Interviewer: The target is a four-helix bundle protein from the Bacteroidota/Chlorobiota group: MKENDLLTRTFTFGVNCLKFLRSLPNDPESKLIRFQLGKSATSIGANYEESQAGSSKADFKNKVKIALREARESNFWLRILEKLEGYDSEEFKALLNESAELKNILAAIVNNTKL

The starting binder is a nanobody, numbered sequentially rather than by an antibody scheme: EVQLVESGGGVVQPGGSLRLSCAASGFTISSYDMYWYRQAAGIERELIASILKVGVTFYVDSVKGRFTISRDNSENTMYLQMNSLRAEDTGLYYCARYRPSDDISGYASLETRYYWGQGTLVTVSS

Folding the sequences together gives this model.
């Protein structure tokens, strides 16, 4: 019944990644990153929300593992952007940091979910 | 109004212990994921520990085994028990609750991504 902060946090990350991605140019490598990061960043919250459906402990762990994989991928694409020139805004740095924090939190949940 | 007040910081020798407190008001602490952050001099705040609404805890590797996060729902208070303190643990310690924002400009400010306390200073003298 009460808000789940991680549901909101993962959702907000996806939204803010999409807003950031609007600023990328339309060259082929930027189009690739826009699509891939947009997909992975929004999938974190989608899978975490699905894990809350409560069917079983094994199902919960599996869905959180998928969210974790998406967080690792999102962090990967953001690190790629960091190595490209011109991606050093405060907004970019916040997304990069958040992807790493979500990765760590989701990993902790997986590791603390015993079957 | 959401408020967080940290206490329990101080000066301690290496190997010593401290217990930090985070008193919450304006919300029920057990209904939210809660976080401890640490800020060393001149550098960004770093997440060091969390306790999720459901009770799952997380620690970064540098504090795992030495720090324990907990909460007392009857006191609406979160704690950080810090044992085996080292000089590198010196810094300003903040408790935090995530504050969602779908405005990317406001999202970029670490101060607007969370509700923060004022911080409590921990100094581990060498």
């Amino acid at each position: 019944m009460k808000e789940n902060d991680l549901l909101t946090r993962t959702f907000t990350f996806g939204v803010n990644c999409l807003k950031f991605l609007r600023s990328l140019p339309n060259d082929p490598e930027s189009k690739l990153i826009r699509f891939q990061l947009g997909k992975s960043a929004t999938s974190i919250g989608a899978n975490y929300e699905e894990s809350q459906a409560g069917s079983s402990k094994a199902d919960f762990k599996n869905k959180v593992k998928i969210a974790l994989r998406e967080a690792r991928e999102s962090n990967f694409w953001l690190r790629i952007l960091e190595k490209l020139e011109g991606y050093d805004s405060e907004e970019f740095k916040a997304l990069l940091n958040e992807s790493a924090e979500l990765k760590n939190i989701l990993a902790a949940i997986v590791n603390n979910t015993k079957l | 109004e959401v408020q967080l007040v940290e206490s329990g910081g101080g000066v301690v020798q290496p190997g010593g212990s401290l217990r930090l407190s985070c008193a919450a008001s304006g919300f029920t602490i057990s209904s939210y994921d809660m976080y401890w952050y640490r800020q060393a001099a001149g550098i960004e705040r770093e997440l060091i520990a969390s306790i999720l609404k459901v009770g799952v805890t997380f620690y970064v590797d540098s504090v795992k085994g030495r720090f324990t996060i907990s909460r007392d729902n009857s006191e609406n208070t979160m704690y950080l028990q810090m044992n085996s303190l080292r000089a590198e643990d010196t810094g300003l310690y903040y408790c935090a609750r995530y504050r969602p924002s779908d405005d990317i400009s406001g999202y970029a400010s670490l101060e607007t991504r969370y509700y923060w306390g004022q911080g409590t200073l921990v100094t581990v003298s060498s």

Where do they meet?

Designer: Along the target's helices. CDR1 meets target Asp5, Leu6 and Arg9, CDR2 covers the stretch from Asn104 to Asn112, and framework residues reach Glu101 and Ile105. CDR3 spans the target's surface around Asn16 and Glu98. All structures and binding changes here are computed, not measured. Each variant is compared with the reference, the best design so far.

Interviewer: Binder Tyr32 and Asp33 touch target Asp5, and binder Tyr35 hydrogen-bonds to target Arg9. Verdict on Tyr32Asp/Asp33Gly/Tyr35Arg?

Designer: Strongly detrimental, as predicted. No reliable pose emerges. Aspartate near target Asp5 and arginine near target Arg9 could both cause repulsion, while glycine may loosen the loop.

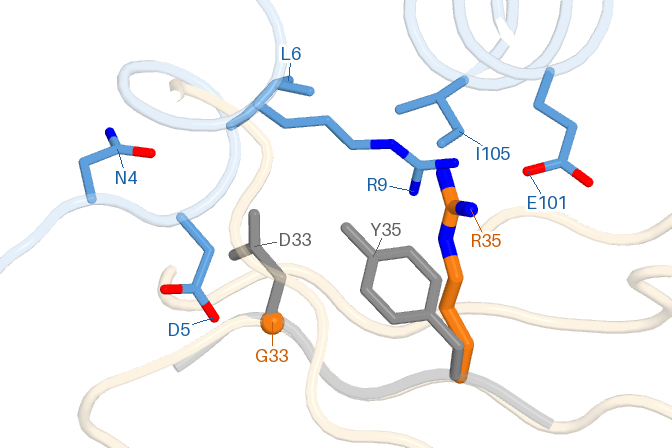
Asp33Gly/Tyr35Arg on the reference pose near target Asp5, Leu6 and Arg9, with old side chains gray, new ones orange and target residues blue. Only one of the repeated predictions is pictured each time, with dashes for its possible hydrogen bonds; the discussion ignores those that don't recur across predictions.

Interviewer: Binder Asp33 hydrogen-bonds to the backbone of target Leu6, and the backbone of binder Asp102 to target Lys19. Does Asp33Thr/Asp102Pro hold the target more firmly?

Designer: No, far less firmly in the prediction, with no settled placement. Threonine may not reproduce aspartate's bond, and proline may distort CDR3.

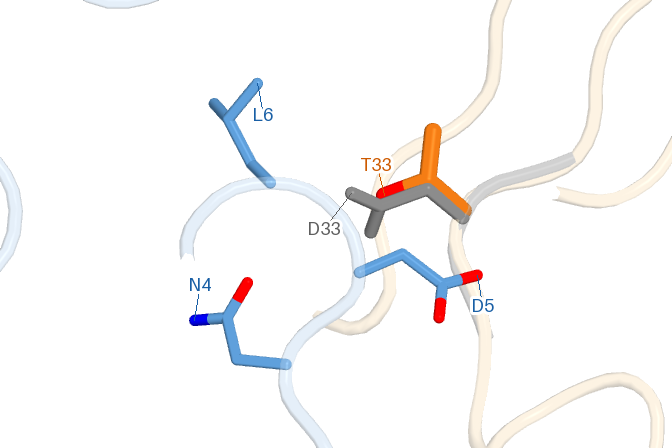
Asp33Thr on the reference pose, beside target Asn4, Asp5 and Leu6.

Interviewer: Binder Tyr107 lies against target Thr12, Asn16, Leu95 and Glu98. Is Tyr107Ser worse at binding?

Designer: No, it is predicted to be about equivalent, and the reference stays. Serine makes no lasting contact, and the loop's bonds to target Asn16 and Lys19 disappear. Binder Arg113 gains a hydrogen bond to target Asn97, which may compensate.

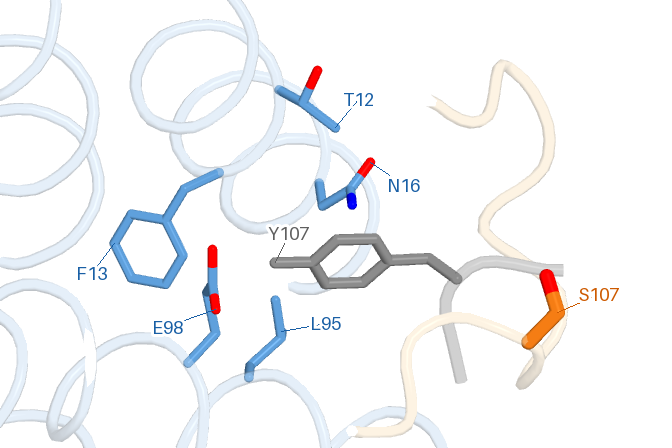
Tyr107Ser beside target Thr12, Asn16, Leu95 and Glu98.

Interviewer: Binder Tyr98 rests on target Arg9, and binder Ala108 on target Glu90 and Glu91. Is Tyr98Lys/Ala108Ser an upgrade or a downgrade?

Designer: A large predicted downgrade, without a dependable pose. Exchanging an aromatic ring for a positive charge beside that arginine is a plausible cause, though the serine may contribute.

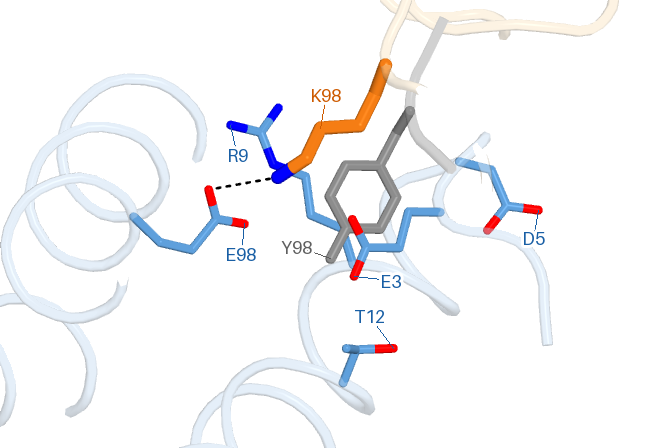
Tyr98Lys near target Arg9, Thr12 and Glu98.

Interviewer: Binder Arg113 forms a salt bridge with target Glu98, while binder Asp33 and Asp102 bond to target Leu6 and Lys19. How does Asp33Leu/Asp102Glu/Arg113Glu alter recognition?

Designer: Predicted recognition worsens sharply, leaving the contacts uncertain. Reversing the charge at 113 probably turns attraction into repulsion, and leucine's side chain cannot hydrogen-bond.

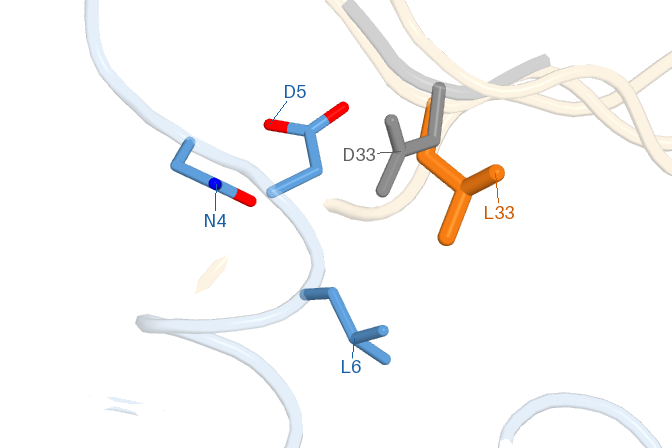
Asp33Leu on the reference pose, beside target Asn4, Asp5 and Leu6.

Interviewer: Binder Ser31 grazes target Glu3, and the backbone of binder Ser101 bonds to target Asn16. Verdict on Ser31Thr/Ser101Phe?

Designer: Detrimental in the prediction, with no clear docking position. Phenylalanine may be too bulky for this part of CDR3, but its effect is not isolated.

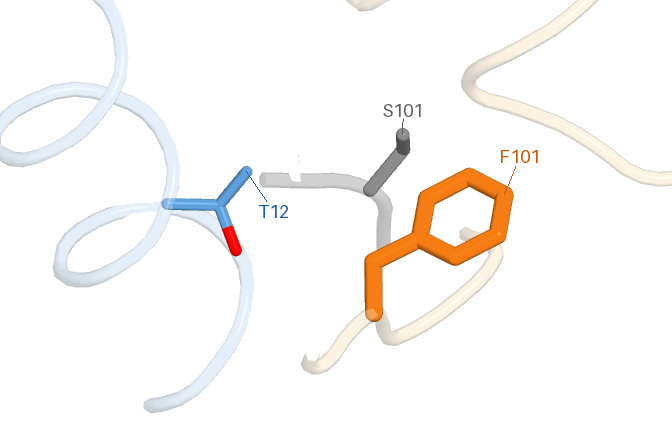
Ser101Phe on the reference pose, near target Thr12.

Interviewer: Binder Asp33 sits against target Asp5, binder Lys53 brushes target Glu3, and binder Val56 touches target Ile109 and Asn112. Does Asp33His/Lys53Tyr/Val56Ile give a firmer hold?

Designer: No, a much weaker one is predicted, and no trustworthy pose appears. The larger side chains may crowd the interface, and the aspartate's hydrogen bonding may again be missed.

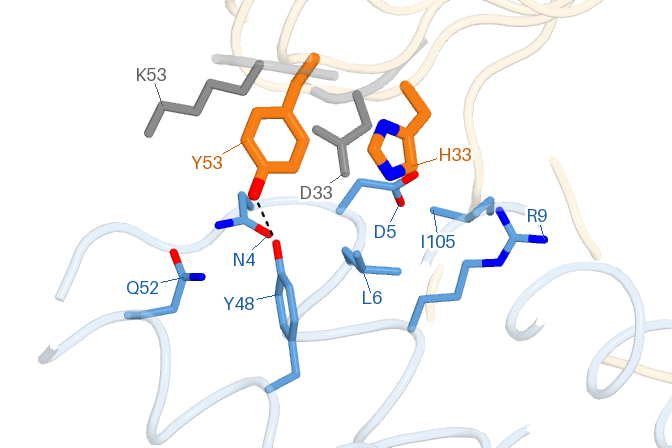
Asp33His/Lys53Tyr near target Asp5, Leu6, Arg9 and Ile105.

Interviewer: Binder Leu110 has no persistent target contact. Is Leu110Tyr worse at binding?

Designer: No, it is predicted to be better, and becomes the reference. Tyrosine hydrogen-bonds to target Asn97, so its longer reach and polar tip probably explain the gain.

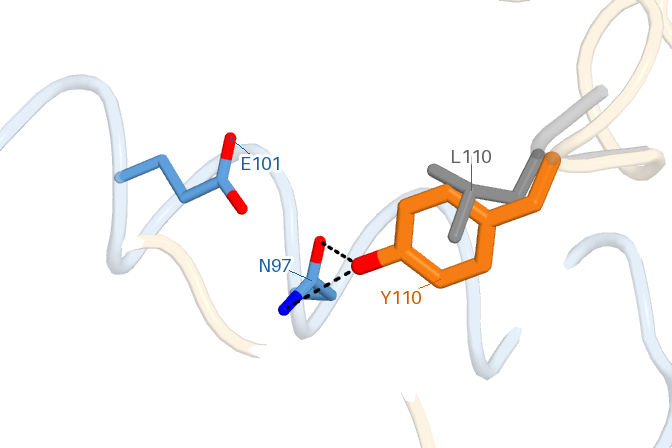
Leu110Tyr beside target Asn97 and Glu101.

Interviewer: Binder Leu52 nestles against target Ile105 and Ile109, and binder Ile104 against target Asn16, Phe20 and Glu91. Is Leu52Gly/Ile104Leu an upgrade or a downgrade?

Designer: A predicted downgrade. Binder Leu104 keeps those neighbours and adds target Lys19, but Gly52 has no stable contact. Uncovering the target's hydrophobic isoleucines is the likelier cost.

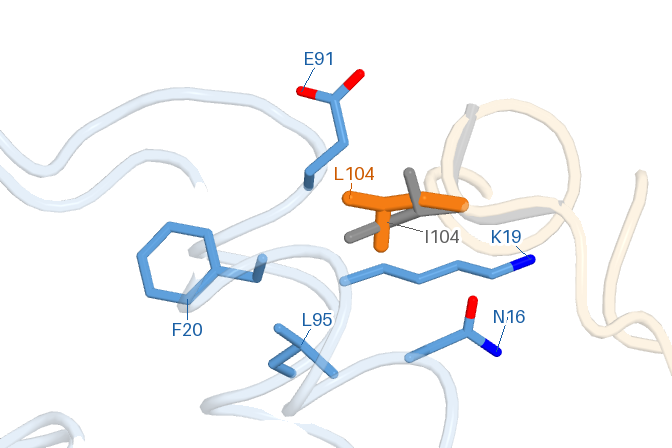
Ile104Leu among target Asn16, Lys19, Phe20 and Glu91.

Interviewer: With binder Leu52 on those isoleucines and binder Tyr110 bonded to target Asn97, how does Leu52Tyr/Tyr110Pro alter recognition?

Designer: Modelled recognition becomes far worse, with no convincing pose. Tyrosine may not fit leucine's space, while proline removes the bonding hydroxyl and could bend CDR3.

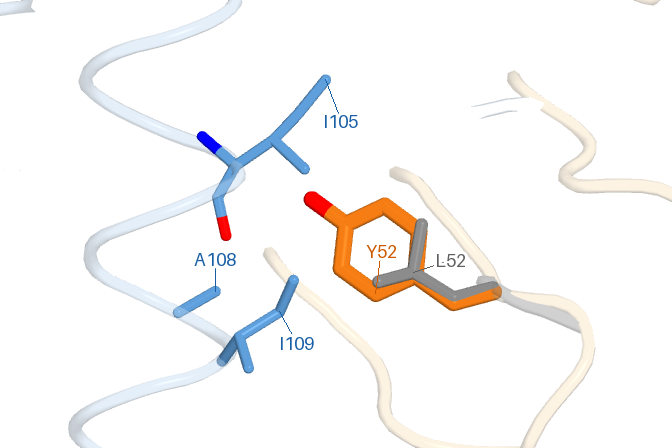
Leu52Tyr on the reference pose, near target Ile105, Ala108 and Ile109.

Interviewer: Binder Ser101 bonds through its backbone to target Asn16, binder Tyr110 bonds to target Asn97, and binder Tyr114 to target Arg9 and Glu101. Verdict on Ser101Pro/Tyr110Leu/Tyr114Trp?

Designer: Strongly beneficial in the prediction, making this the reference. Binder Trp114 lies against target Arg9, Pro101 only skims target Thr12, and the restored Leu110 has no steady partner. Loop bonds to target Asn16 and Lys19 vanish too, so the contacts alone hardly explain the gain. Tryptophan's broad ring may suit arginine's flat, charged end, and proline may stiffen the loop favorably. Neither is isolated.

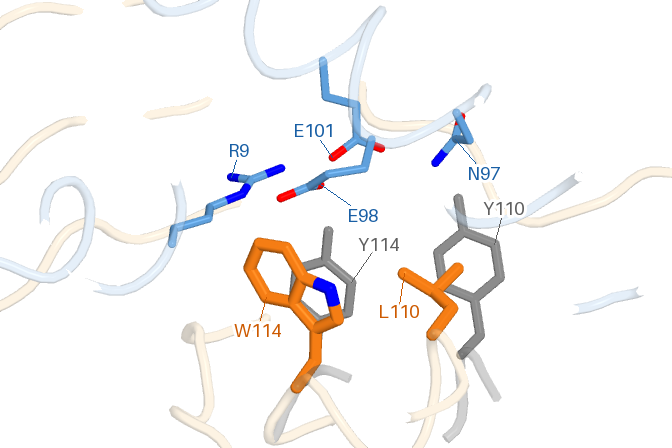
Tyr110Leu/Tyr114Trp near target Arg9, Asn97, Glu98 and Glu101.

Interviewer: The backbone of binder Ser105 now bonds to target Lys19. I'm curious whether Ser105Asp binds more firmly.

Designer: No, about as firmly by prediction, so it is not kept. That bond disappears, while binder Tyr98 gains one to target Thr12, perhaps balancing the loss.

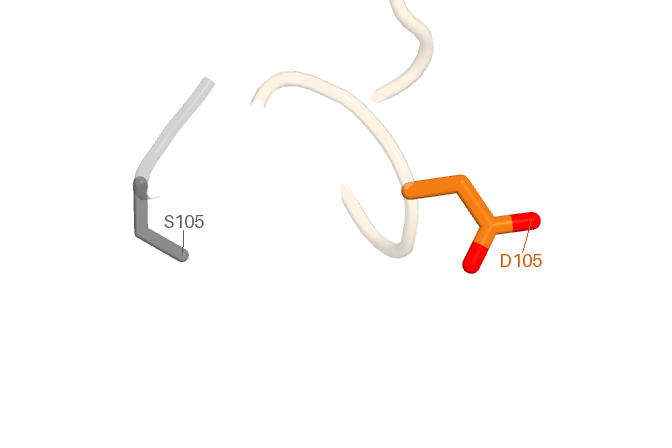
Ser105Asp with the old binder laid onto the new pose and no target residue close enough to draw.

Interviewer: The backbone of binder Asp33 bonds to target Asp5. Binder Ser50 lightly touches target Ile105, as binder Thr57 does target Ala108 and Asn112. Is Asp33Leu/Ser50Thr/Thr57Asn worse at binding?

Designer: Yes, it is predicted to be far worse, with its placement unresolved. Losing Asp33 is the recurring suspect, possibly because it helps shape CDR1, but the CDR2 replacements could also matter.

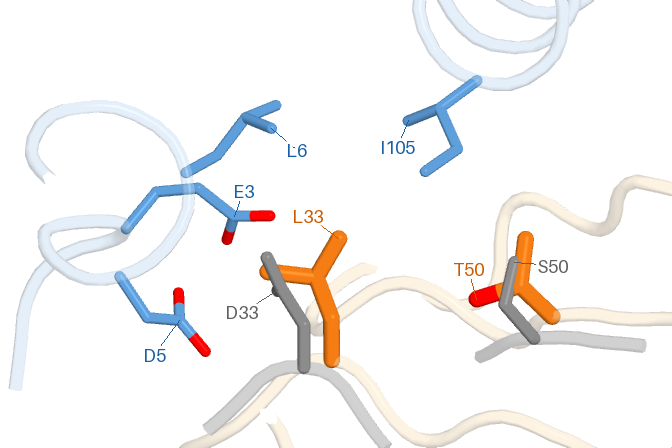
Asp33Leu/Ser50Thr near target Asp5, Leu6 and Ile105.

Interviewer: Binder Tyr32 leans on target Asp5, and binder Phe58 on target Asn104 and Ala108. Is Tyr32Lys/Phe58Trp an upgrade or a downgrade?

Designer: A predicted upgrade, and the new reference. Lysine keeps the contact with target Asp5 and adds a salt bridge, while tryptophan covers the same residues as phenylalanine. Complementary charge, a broader ring or both may be responsible.

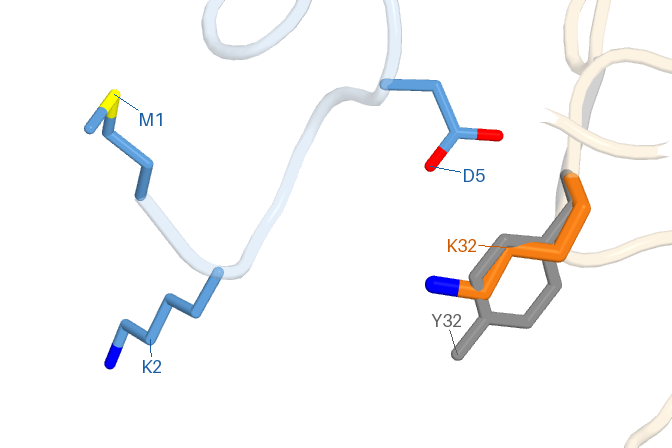
Tyr32Lys beside target Met1, Lys2 and Asp5.

Interviewer: Binder Asp33 adjoins the like-charged target Asp5, binder Leu52 covers target Ile105 and Ile109, and binder Trp58 meets target Asn104 and Ala108. How does Asp33Arg/Leu52Trp/Trp58His alter recognition?

Designer: Computed recognition worsens greatly, and no pose is credible. Despite its complementary charge, arginine may not fit. Tryptophan could crowd the isoleucines, and histidine offers less packing surface.

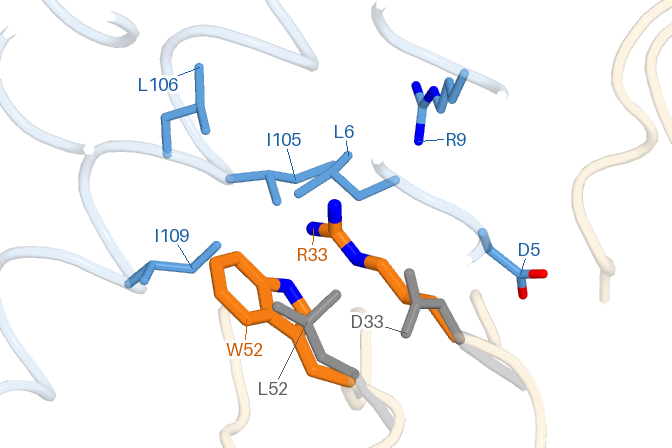
Asp33Arg/Leu52Trp on the reference pose, near target Asp5, Leu6, Ile105 and Ile109.

Interviewer: Which design is best overall?

Designer: The one carrying Tyr32Lys/Phe58Trp/Ser101Pro/Tyr114Trp, with a confidently modelled interface and far better predicted binding than the start: EVQLVESGGGVVQPGGSLRLSCAASGFTISSKDMYWYRQAAGIERELIASILKVGVTWYVDSVKGRFTISRDNSENTMYLQMNSLRAEDTGLYYCARYRPPDDISGYASLETRWYWGQGTLVTVSS

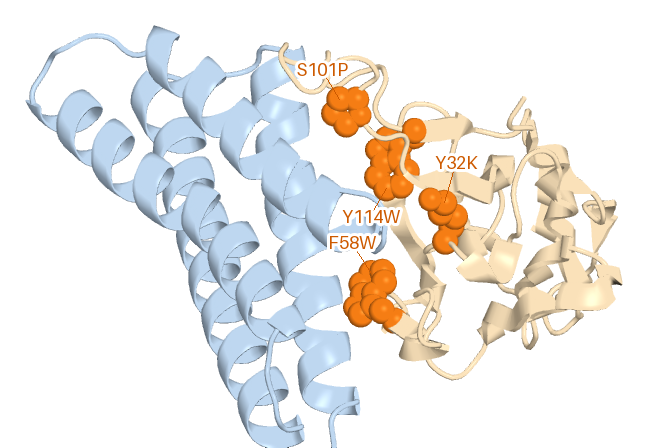
The final complex, with the target pale blue, the binder pale orange and side chains that differ from the start as orange spheres.

Interviewer: What does this target want from a binder?

Designer: The predictions favor aromatic side chains around target Arg9, supplied by binder Tyr35, Tyr98 and Trp114, with binder Tyr37 hydrogen-bonding to target Glu101. They favor hydrophobic cover for target Ile105, Ala108 and Ile109, from the binder's aliphatic Leu52 and Val56 and aromatic Trp58. Beside target Asp5, they favor a positive residue at binder position 32 while keeping Asp33. Every variant replacing that aspartate fares far worse, though none changes it alone.

In CDR3, proline is accommodated at 101, and positions 105 and 107 tolerate the single replacements tried. With the caution that these lessons come from combined replacements, the predictions argue against glycine or bulky rings at binder position 52, positive charges at 35 or 98 facing target Arg9, and proline at 102 or 110.